# Fitting a nanobody to an EthD domain-containing protein

A tryptophan on a β-strand marks this site on an EthD domain-containing protein from Actinomycetes. Nearby helices present both hydrophobic and charged side chains.

Target sequence: MSVKIVALITSKSELSRDEFLRYWNVEHPEYVWKLPELERYVQNPAIEHRTEWAYDGMAELWFPSVAAVAQAFASPEADAVREHEEEFIGDITWFLASESEIVPV

Starting nanobody: QWQLVESGGGLVQAGGSLRLSCTASGFTFRLYDMGWYRQTAGNEREWVAFISNKGSTKYADSVKGRFTISRDNAKNTVYLQMNSLKPEDTAVYYCAAALGEDLILSWGQGTPVTVSS

Folding the sequences together gives this model.
């Protein structure tokens, strides 16, 4: 059964929004796409709003199974992902999720 | 190639102390969370303690105040200091590398601890 990592992130305080997005949107994908068994990768930058959001963005990574996630994150490719995150991420919180599409009755 | 090697287990009297060590290789230790688990015959592994890559700790209720988890990133080592040991602490103790509290990435082979009355 396919599983998804949901990652909620904040920027390092010393970075401008443009700097954070350059690291995340432009540089980071080349590291993430090297993860073994990664099926799909989506970034969700928080949109500009009058109310300050709790997070600067959310990332979604799909894998074929929980075992595939464990294997991917025990790989040298994951070390590179985590090291690059140290350049731009302040805080990260994540969980494993499955999807349930709720259709109209 | 992730390797976790536990040491420091053995036989100790109730009320005594032991310090377990787990040395890691094959990955960038400082980036990962670590934990200790234990298992008695016929039972599932029981979580004992957790330490995040940033040093934040959590403990099972049964060991709070008696056990301390710590890490030394320069030595690629996580420790479990076990004080005021009780016979019910008798188990095989396993080191684990993790991402968060729930995703175990690698296990050690285990080190047996026996606490005699």
């Amino acid at each position: 059964m396919s599983v998804k990592i949901v990652a909620l992130i904040t920027s390092k305080s010393e970075l401008s929004r443009d700097e954070f997005l350059r690291y995340w949107n432009v540089e980071h994908p080349e590291y993430v796409w090297k993860l073994p068994e990664l099926e799909r990768y989506v970034q969700n930058p928080a949109i500009e709003h009058r109310t300050e959001w709790a997070y600067d963005g959310m990332a979604e990574l799909w894998f074929p199974s929980v075992a595939a996630v464990a294997q991917a994150f025990a790989s040298p490719e994951a070390d590179a992902v985590r090291e690059h995150e140290e350049e731009f991420i302040g805080d990260i919180t994540w969980f494993l999720a499955s999807e349930s599409e709720i259709v109209p009755v | 190639q992730w390797q976790l090697v536990e040491s420091g287990g053995g036989l100790v009297q109730a009320g005594g102390s032991l310090r377990l060590s787990c040395t890691a290789s094959g990955f960038t230790f400082r980036l990962y969370d670590m934990g200790w688990y234990r298992q008695t015959a016929g039972n599932e592994r029981e979580w004992v303690a957790f330490i995040s890559n940033k040093g934040s700790t959590k403990y099972a209720d049964s060991v709070k105040g008696r056990f301390t988890i710590s890490r030394d990133n320069a030595k690629n080592t996580v420790y479990l200091q076990m004080n005021s040991l009780k016979p019910e602490d008798t188990a095989v103790y396993y080191c684990a590398a993790a991402l968060g509290e729930d995703l175990i990435l690698s296990w050690g082979q285990g080190t047996p601890v026996t606490v005699s009355s």

Numbering runs sequentially along each chain, without an antibody scheme. All structures and binding effects here are computed, not measured.

Initially, the binder's CDR1 loop (T28, R30, L31, Y32) mainly faces target D79, R82 and E86. Its CDR3 leucines (L99, L103, L105) cover target A70, F73 and the tryptophan, W94, while framework W2 meets target A74. Each design is built on the running best and compared with it.

## L105K

The CDR3 replacement L105K is computed to be unfavorable. Leucine rests against target A70 and F73, whereas the lysine variant cannot be placed reliably. A charge probably suits this nonpolar patch poorly. Leucine stays.

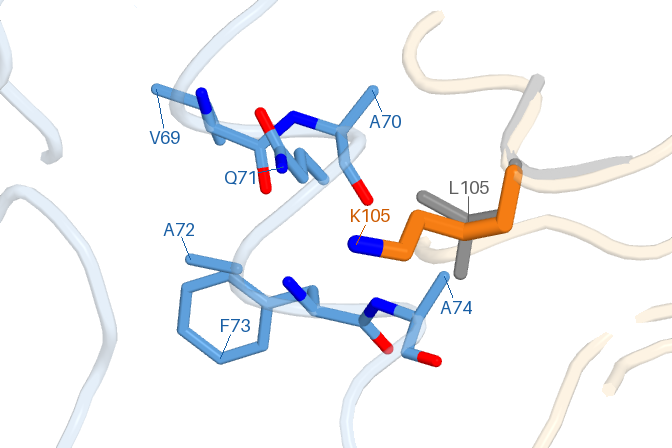
L105K overlaid on the earlier pose, with the old side chain gray, the new one orange and target residues, including A70 and F73, blue. Each close-up shows one of several predicted models, with close polar atoms joined by dashes; the discussion ignores those that don't recur across predictions.

## Y32M

Y32M in CDR1 brings a predicted gain. Tyrosine hydrogen-bonds to target D79 and the F73 backbone; methionine instead lies against target R82, which loses its hydrogen bond to the binder's L31 backbone. The lost bonds apparently matter less than the fit of a flexible side chain. M32 is carried forward.

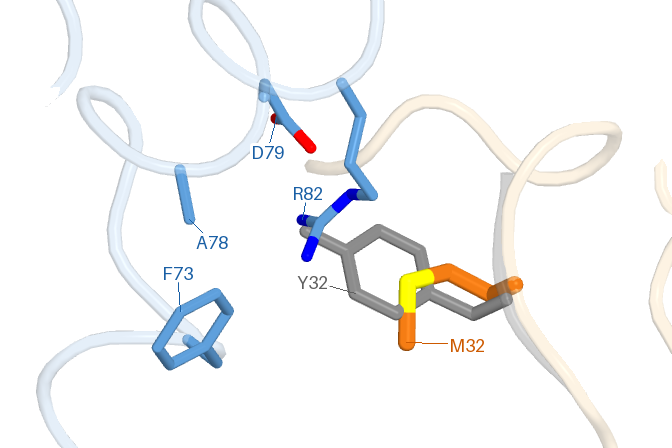
Y32M beside target F73, D79 and R82.

## D102Q

With D102Q in CDR3, the modelled interaction gets stronger. Neither side chain touches the target consistently, so contacts do not explain the result, though removing a negative charge may help against an acidic target. Q102 is kept.

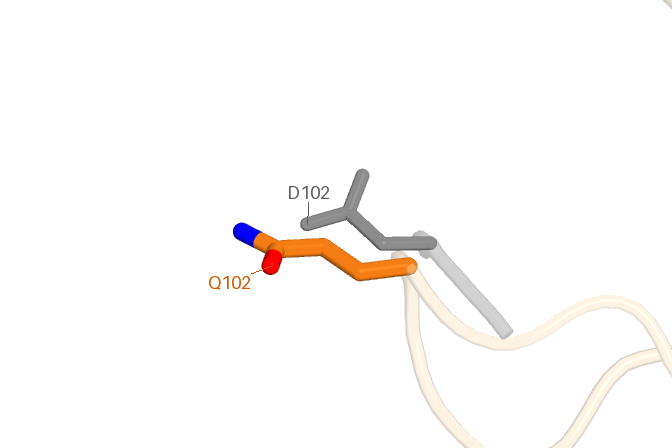
D102Q, with no target residue near enough to draw.

## T28I and L103V

Together, T28I and L103V are expected to enhance affinity. In CDR1, threonine by now only grazes target D79 and E83, while isoleucine lies along R82, E83 and E86. In CDR3, valine keeps target A70 and trades V69 for L96. The binder also shifts, bringing its W2 to target D79 and R82. Both replacements are kept, though neither can be credited alone.

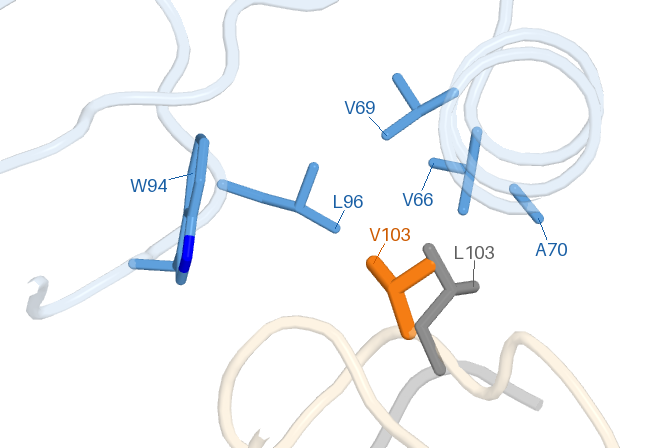
L103V among target V69, A70 and L96.

## L99A

L99A in CDR3 causes a large predicted loss. Leucine spans target I5, F73 and W94, but alanine reaches only W94, probably leaving a hydrophobic hollow unfilled. Leucine remains.

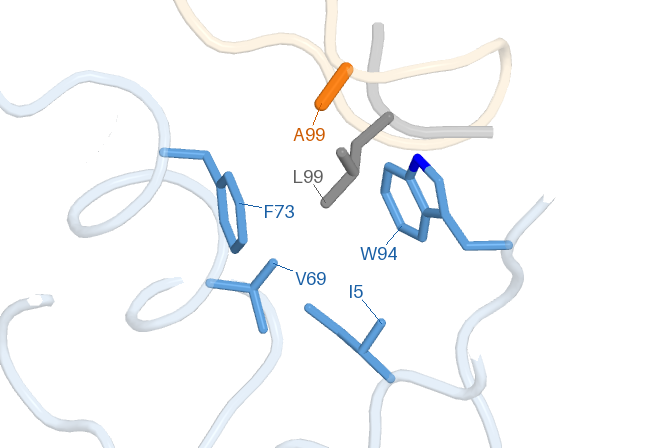
L99A facing target I5, F73 and W94.

## M32Y

The reversion M32Y is expected to make a much weaker binder. Methionine leans on target R82, whereas the tyrosine variant has no dependable pose to interpret. The result agrees with the earlier comparison of these residues, and M32 stays.

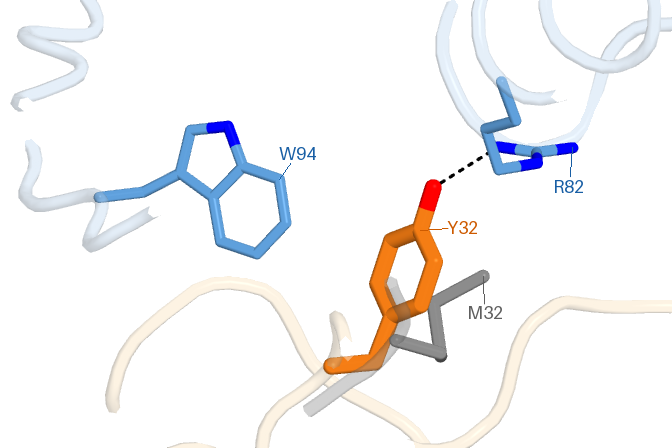
M32Y with target R82 and W94.

## M32R, N53T and E101M

With M32R, N53T and E101M, the modelled interaction gets weaker. Arginine exchanges methionine's contact with target R82 for a salt bridge to D79 and a hydrogen bond to the F73 backbone. In CDR2, threonine loses asparagine's hydrogen bond to the target's I92 backbone. Binder position 101 has no lasting contact either way. The pose moves, and the contacts single out no cause. The running best is unchanged.

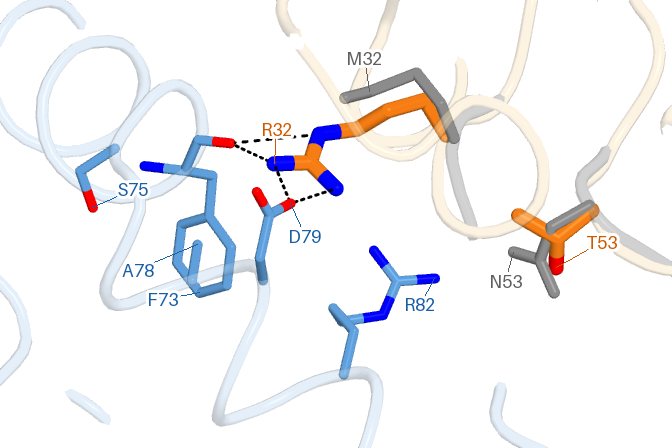
M32R and N53T near target F73, D79 and R82, with the old binder overlaid on the new pose.

## M32R, N53T and A98Q

Combining M32R and N53T with A98Q is computed to be favorable. Arginine again engages target D79 and F73, and the bond to I92 again disappears. As the pose shifts, binder R30 gains a salt bridge to target E83, and the binder's L31 backbone bonds to target R82.

The previous design makes these contacts too. This one differs only in carrying Q98 and retaining E101, neither of which shows a steady contact, so the cause may be indirect, perhaps the shape of CDR3. It becomes the running best.

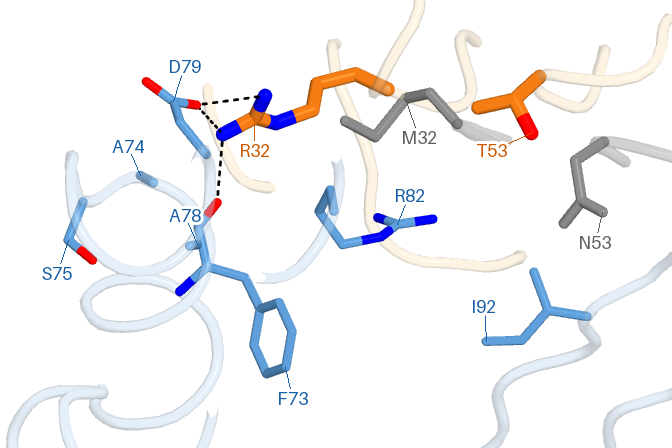
M32R and N53T with target F73, D79, R82 and I92.

## L31F and R32Y

The pair L31F and R32Y is expected to reduce affinity sharply. Phenylalanine adds target D79 to leucine's contacts, and tyrosine offers hydrogen bonds in place of arginine's salt bridge to D79. Binder R30 also loses target E83. Extra packing seems a poor exchange for charge pairing, and neither replacement is kept.

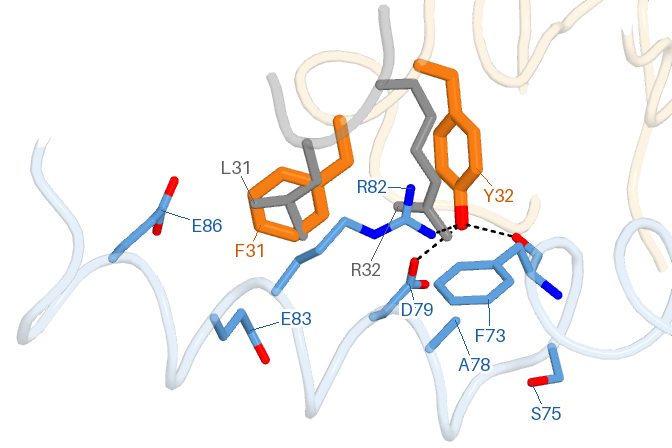
L31F and R32Y along target D79, R82, E83 and E86.

## R30K, R32T and L99Y

R30K, R32T and L99Y together give a large predicted loss. The binder's arginines pair with target D79, E83 and E86, and its L99 sits against target I5, F73 and W94. With all three replaced, the placement is too uncertain to apportion the damage. The design is dropped.

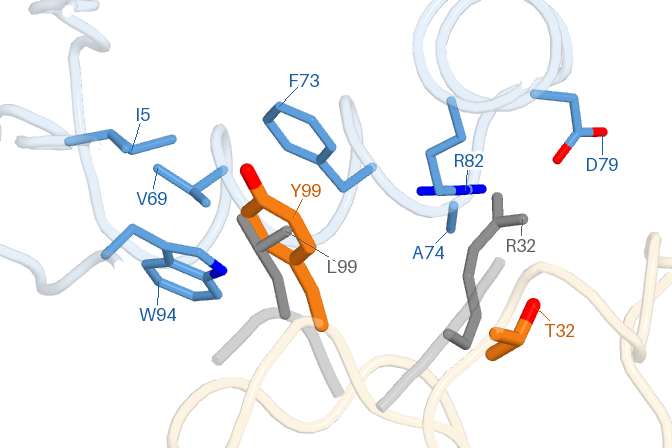
L99Y and R32T with target F73, D79 and W94.

## I28Y, R30K and L31Q

The design with I28Y, R30K and L31Q is expected to be a weaker binder. Tyrosine covers more of the helix than isoleucine, and glutamine adds a hydrogen bond to target E86. However, both glutamine and lysine lose target E83. Arginine's broad charged group may span E83 and E86 better than lysine's tip, although that replacement is not isolated. None is adopted.

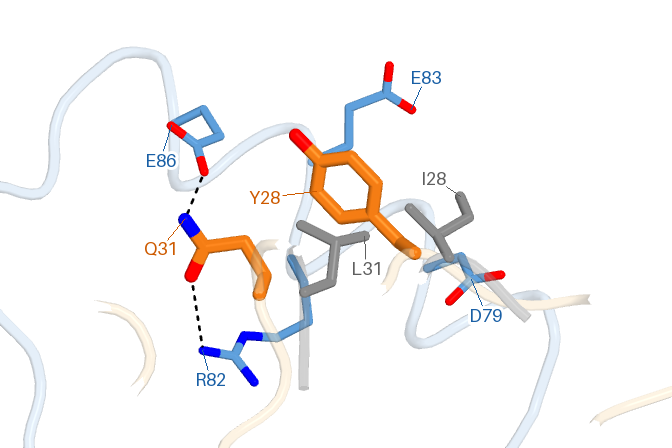
L31Q and I28Y beside target D79, R82, E83 and E86.

## L31F, L99F and V103M

With L31F, L99F and V103M, the modelled interaction gets much weaker. Each larger side chain touches more of the target, yet binder R30 loses target E83 and binder Q102 loses target L96. Added bulk may displace useful neighbors, and the running best stands.

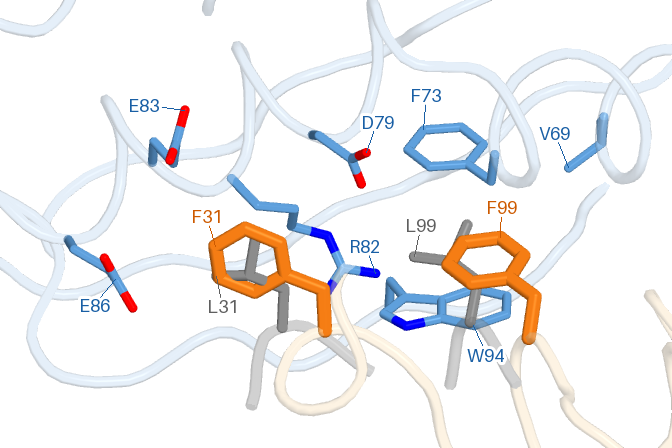
L31F and L99F with target F73, R82, E86 and W94.

## I28L and R30I

I28L with R30I is computed to be strongly unfavorable. Leucine keeps target D79 and adds E83, but isoleucine at 30 gives up the salt bridges to target E83 and E86. Their loss is the likelier cause, despite a new bridge from binder K54 to E86. Both replacements are discarded.

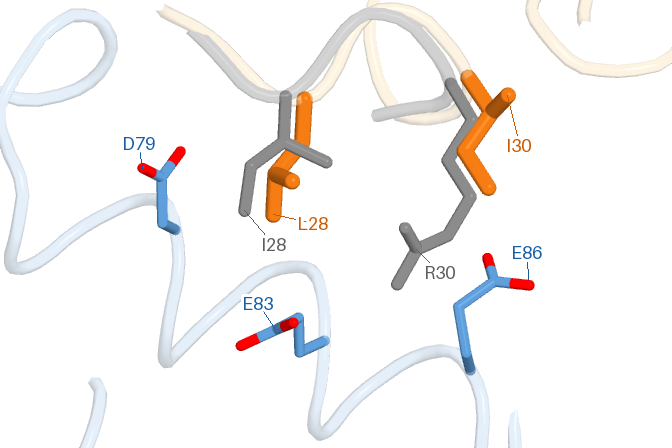
I28L and R30I near target D79, E83 and E86.

## L99Q and Q102F

L99Q and Q102F bring a large predicted loss. Glutamine at 99 hydrogen-bonds to target R82 but leaves I5, putting a polar group beside aromatic rings. Phenylalanine forfeits the packing and backbone hydrogen bond that binder Q102 now has with target L96. Either could be costly, and neither is kept.

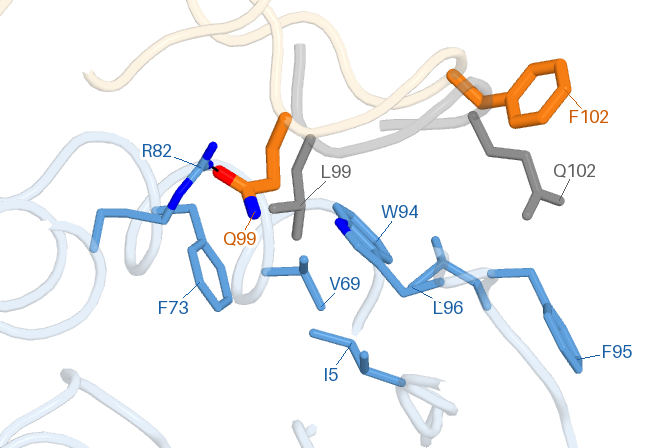
L99Q and Q102F with target F73, R82, W94 and L96.

## L31W

L31W alone is expected to reduce affinity greatly. Tryptophan adds packing on target D79 and a hydrogen bond to E86, but the backbone bond to R82 disappears, as do binder R30's salt bridges. The large ring probably disrupts the seating of CDR1, so leucine stays.

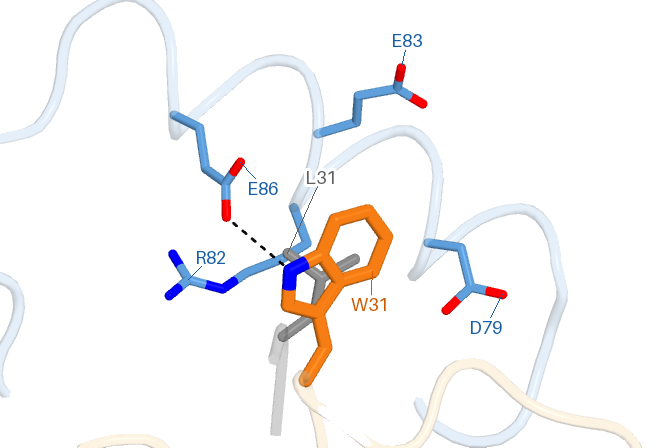
L31W against target D79, R82, E83 and E86.

## L99F

On its own, L99F is computed to be highly unfavorable. Phenylalanine retains target I5, F73 and W94 and adds V69, while binder L31 trades target E86 for D79. These contacts hardly explain so large an effect; the ring may simply fit less well. L99 is retained.

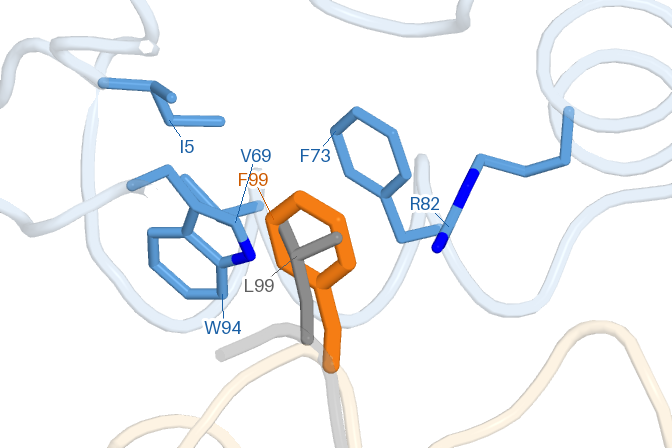
L99F among target I5, V69, F73 and W94.

## R32Y and L99I

With R32Y and L99I, the nanobody is expected to be a far weaker binder. Tyrosine reduces the salt bridge with target D79 to a hydrogen bond, and isoleucine, branching nearer the backbone than leucine, misses target I5. Both may contribute, and the design is set aside.

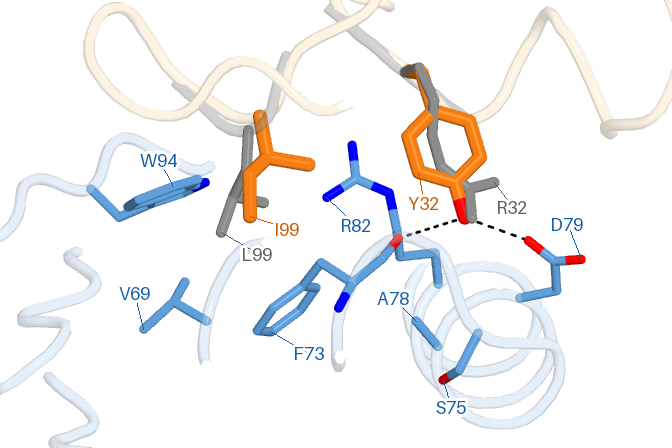
L99I and R32Y with target F73, D79, R82 and W94.

## L31Y, I104V and L105I

The combination L31Y, I104V and L105I gives a predicted loss. Tyrosine adds target D79, but binder R30 loses target E83, as in every design with an aromatic residue at 31. Binder position 104 still only brushes target A70, while isoleucine at 105 trades A70 for A74. None is carried forward.

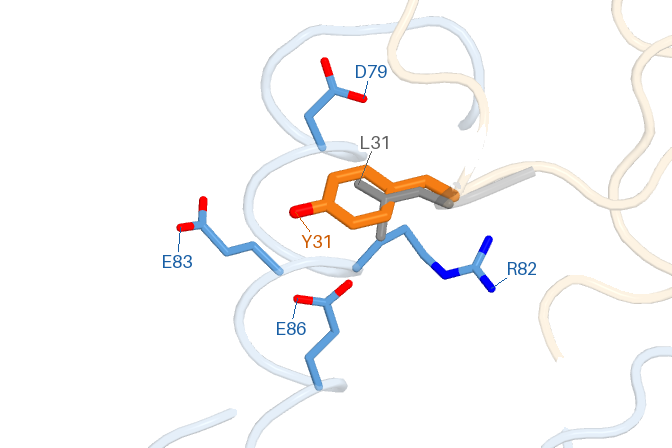
L31Y beside target D79, R82, E83 and E86.

## L105M

With L105M, the modelled interaction gets much weaker. Methionine keeps target A70 and F73 and adds A74, but binder L31 loses target E83 and binder L99 loses target I5. The longer side chain may unsettle packing elsewhere. Leucine stays.

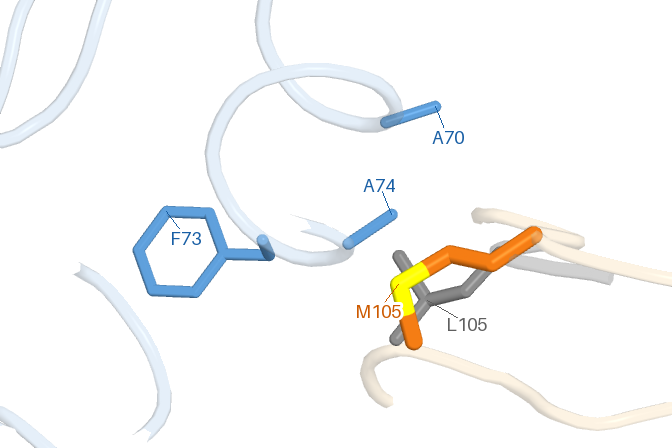
L105M with target A70, F73 and A74.

## The final design

The best design overall comes from the M32R, N53T and A98Q step. It differs from the start by T28I, Y32R, N53T, A98Q, D102Q and L103V, and is expected to be a much stronger binder, with a confidently modelled interface.

Final sequence: QWQLVESGGGLVQAGGSLRLSCTASGFIFRLRDMGWYRQTAGNEREWVAFISTKGSTKYADSVKGRFTISRDNAKNTVYLQMNSLKPEDTAVYYCAAQLGEQVILSWGQGTPVTVSS

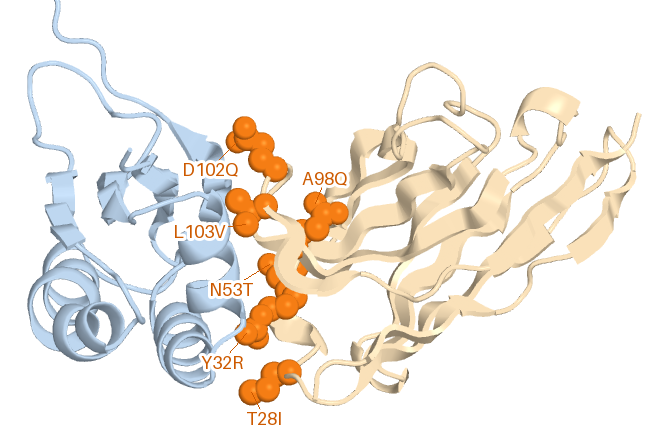
The final complex, with the target pale blue, the binder pale orange and side chains that differ from the start as orange spheres.

## What this target wants

Along the charged helix, the predictions favor a CDR1 with arginine at 30 for target E83 and E86, and arginine at 32 for target D79 and the F73 backbone, although neither arginine is tested in isolation. Aliphatic residues accompany them: binder I28 on target D79, and binder L31 across target R82, E83 and E86.

On the hydrophobic patch, they favor leucine at binder position 99 against target I5, F73 and W94, and leucine at 105 against target A70 and F73. Binder V103 and Q102 extend the interface to target L96.

The predictions argue against aromatic residues at binder positions 31 and 99, tyrosine at 32, alanine at 99, and lysine or methionine at 105. Larger side chains here often touch more of the target while predicted binding weakens, so the favored binder combines paired charges with closely fitting aliphatic groups.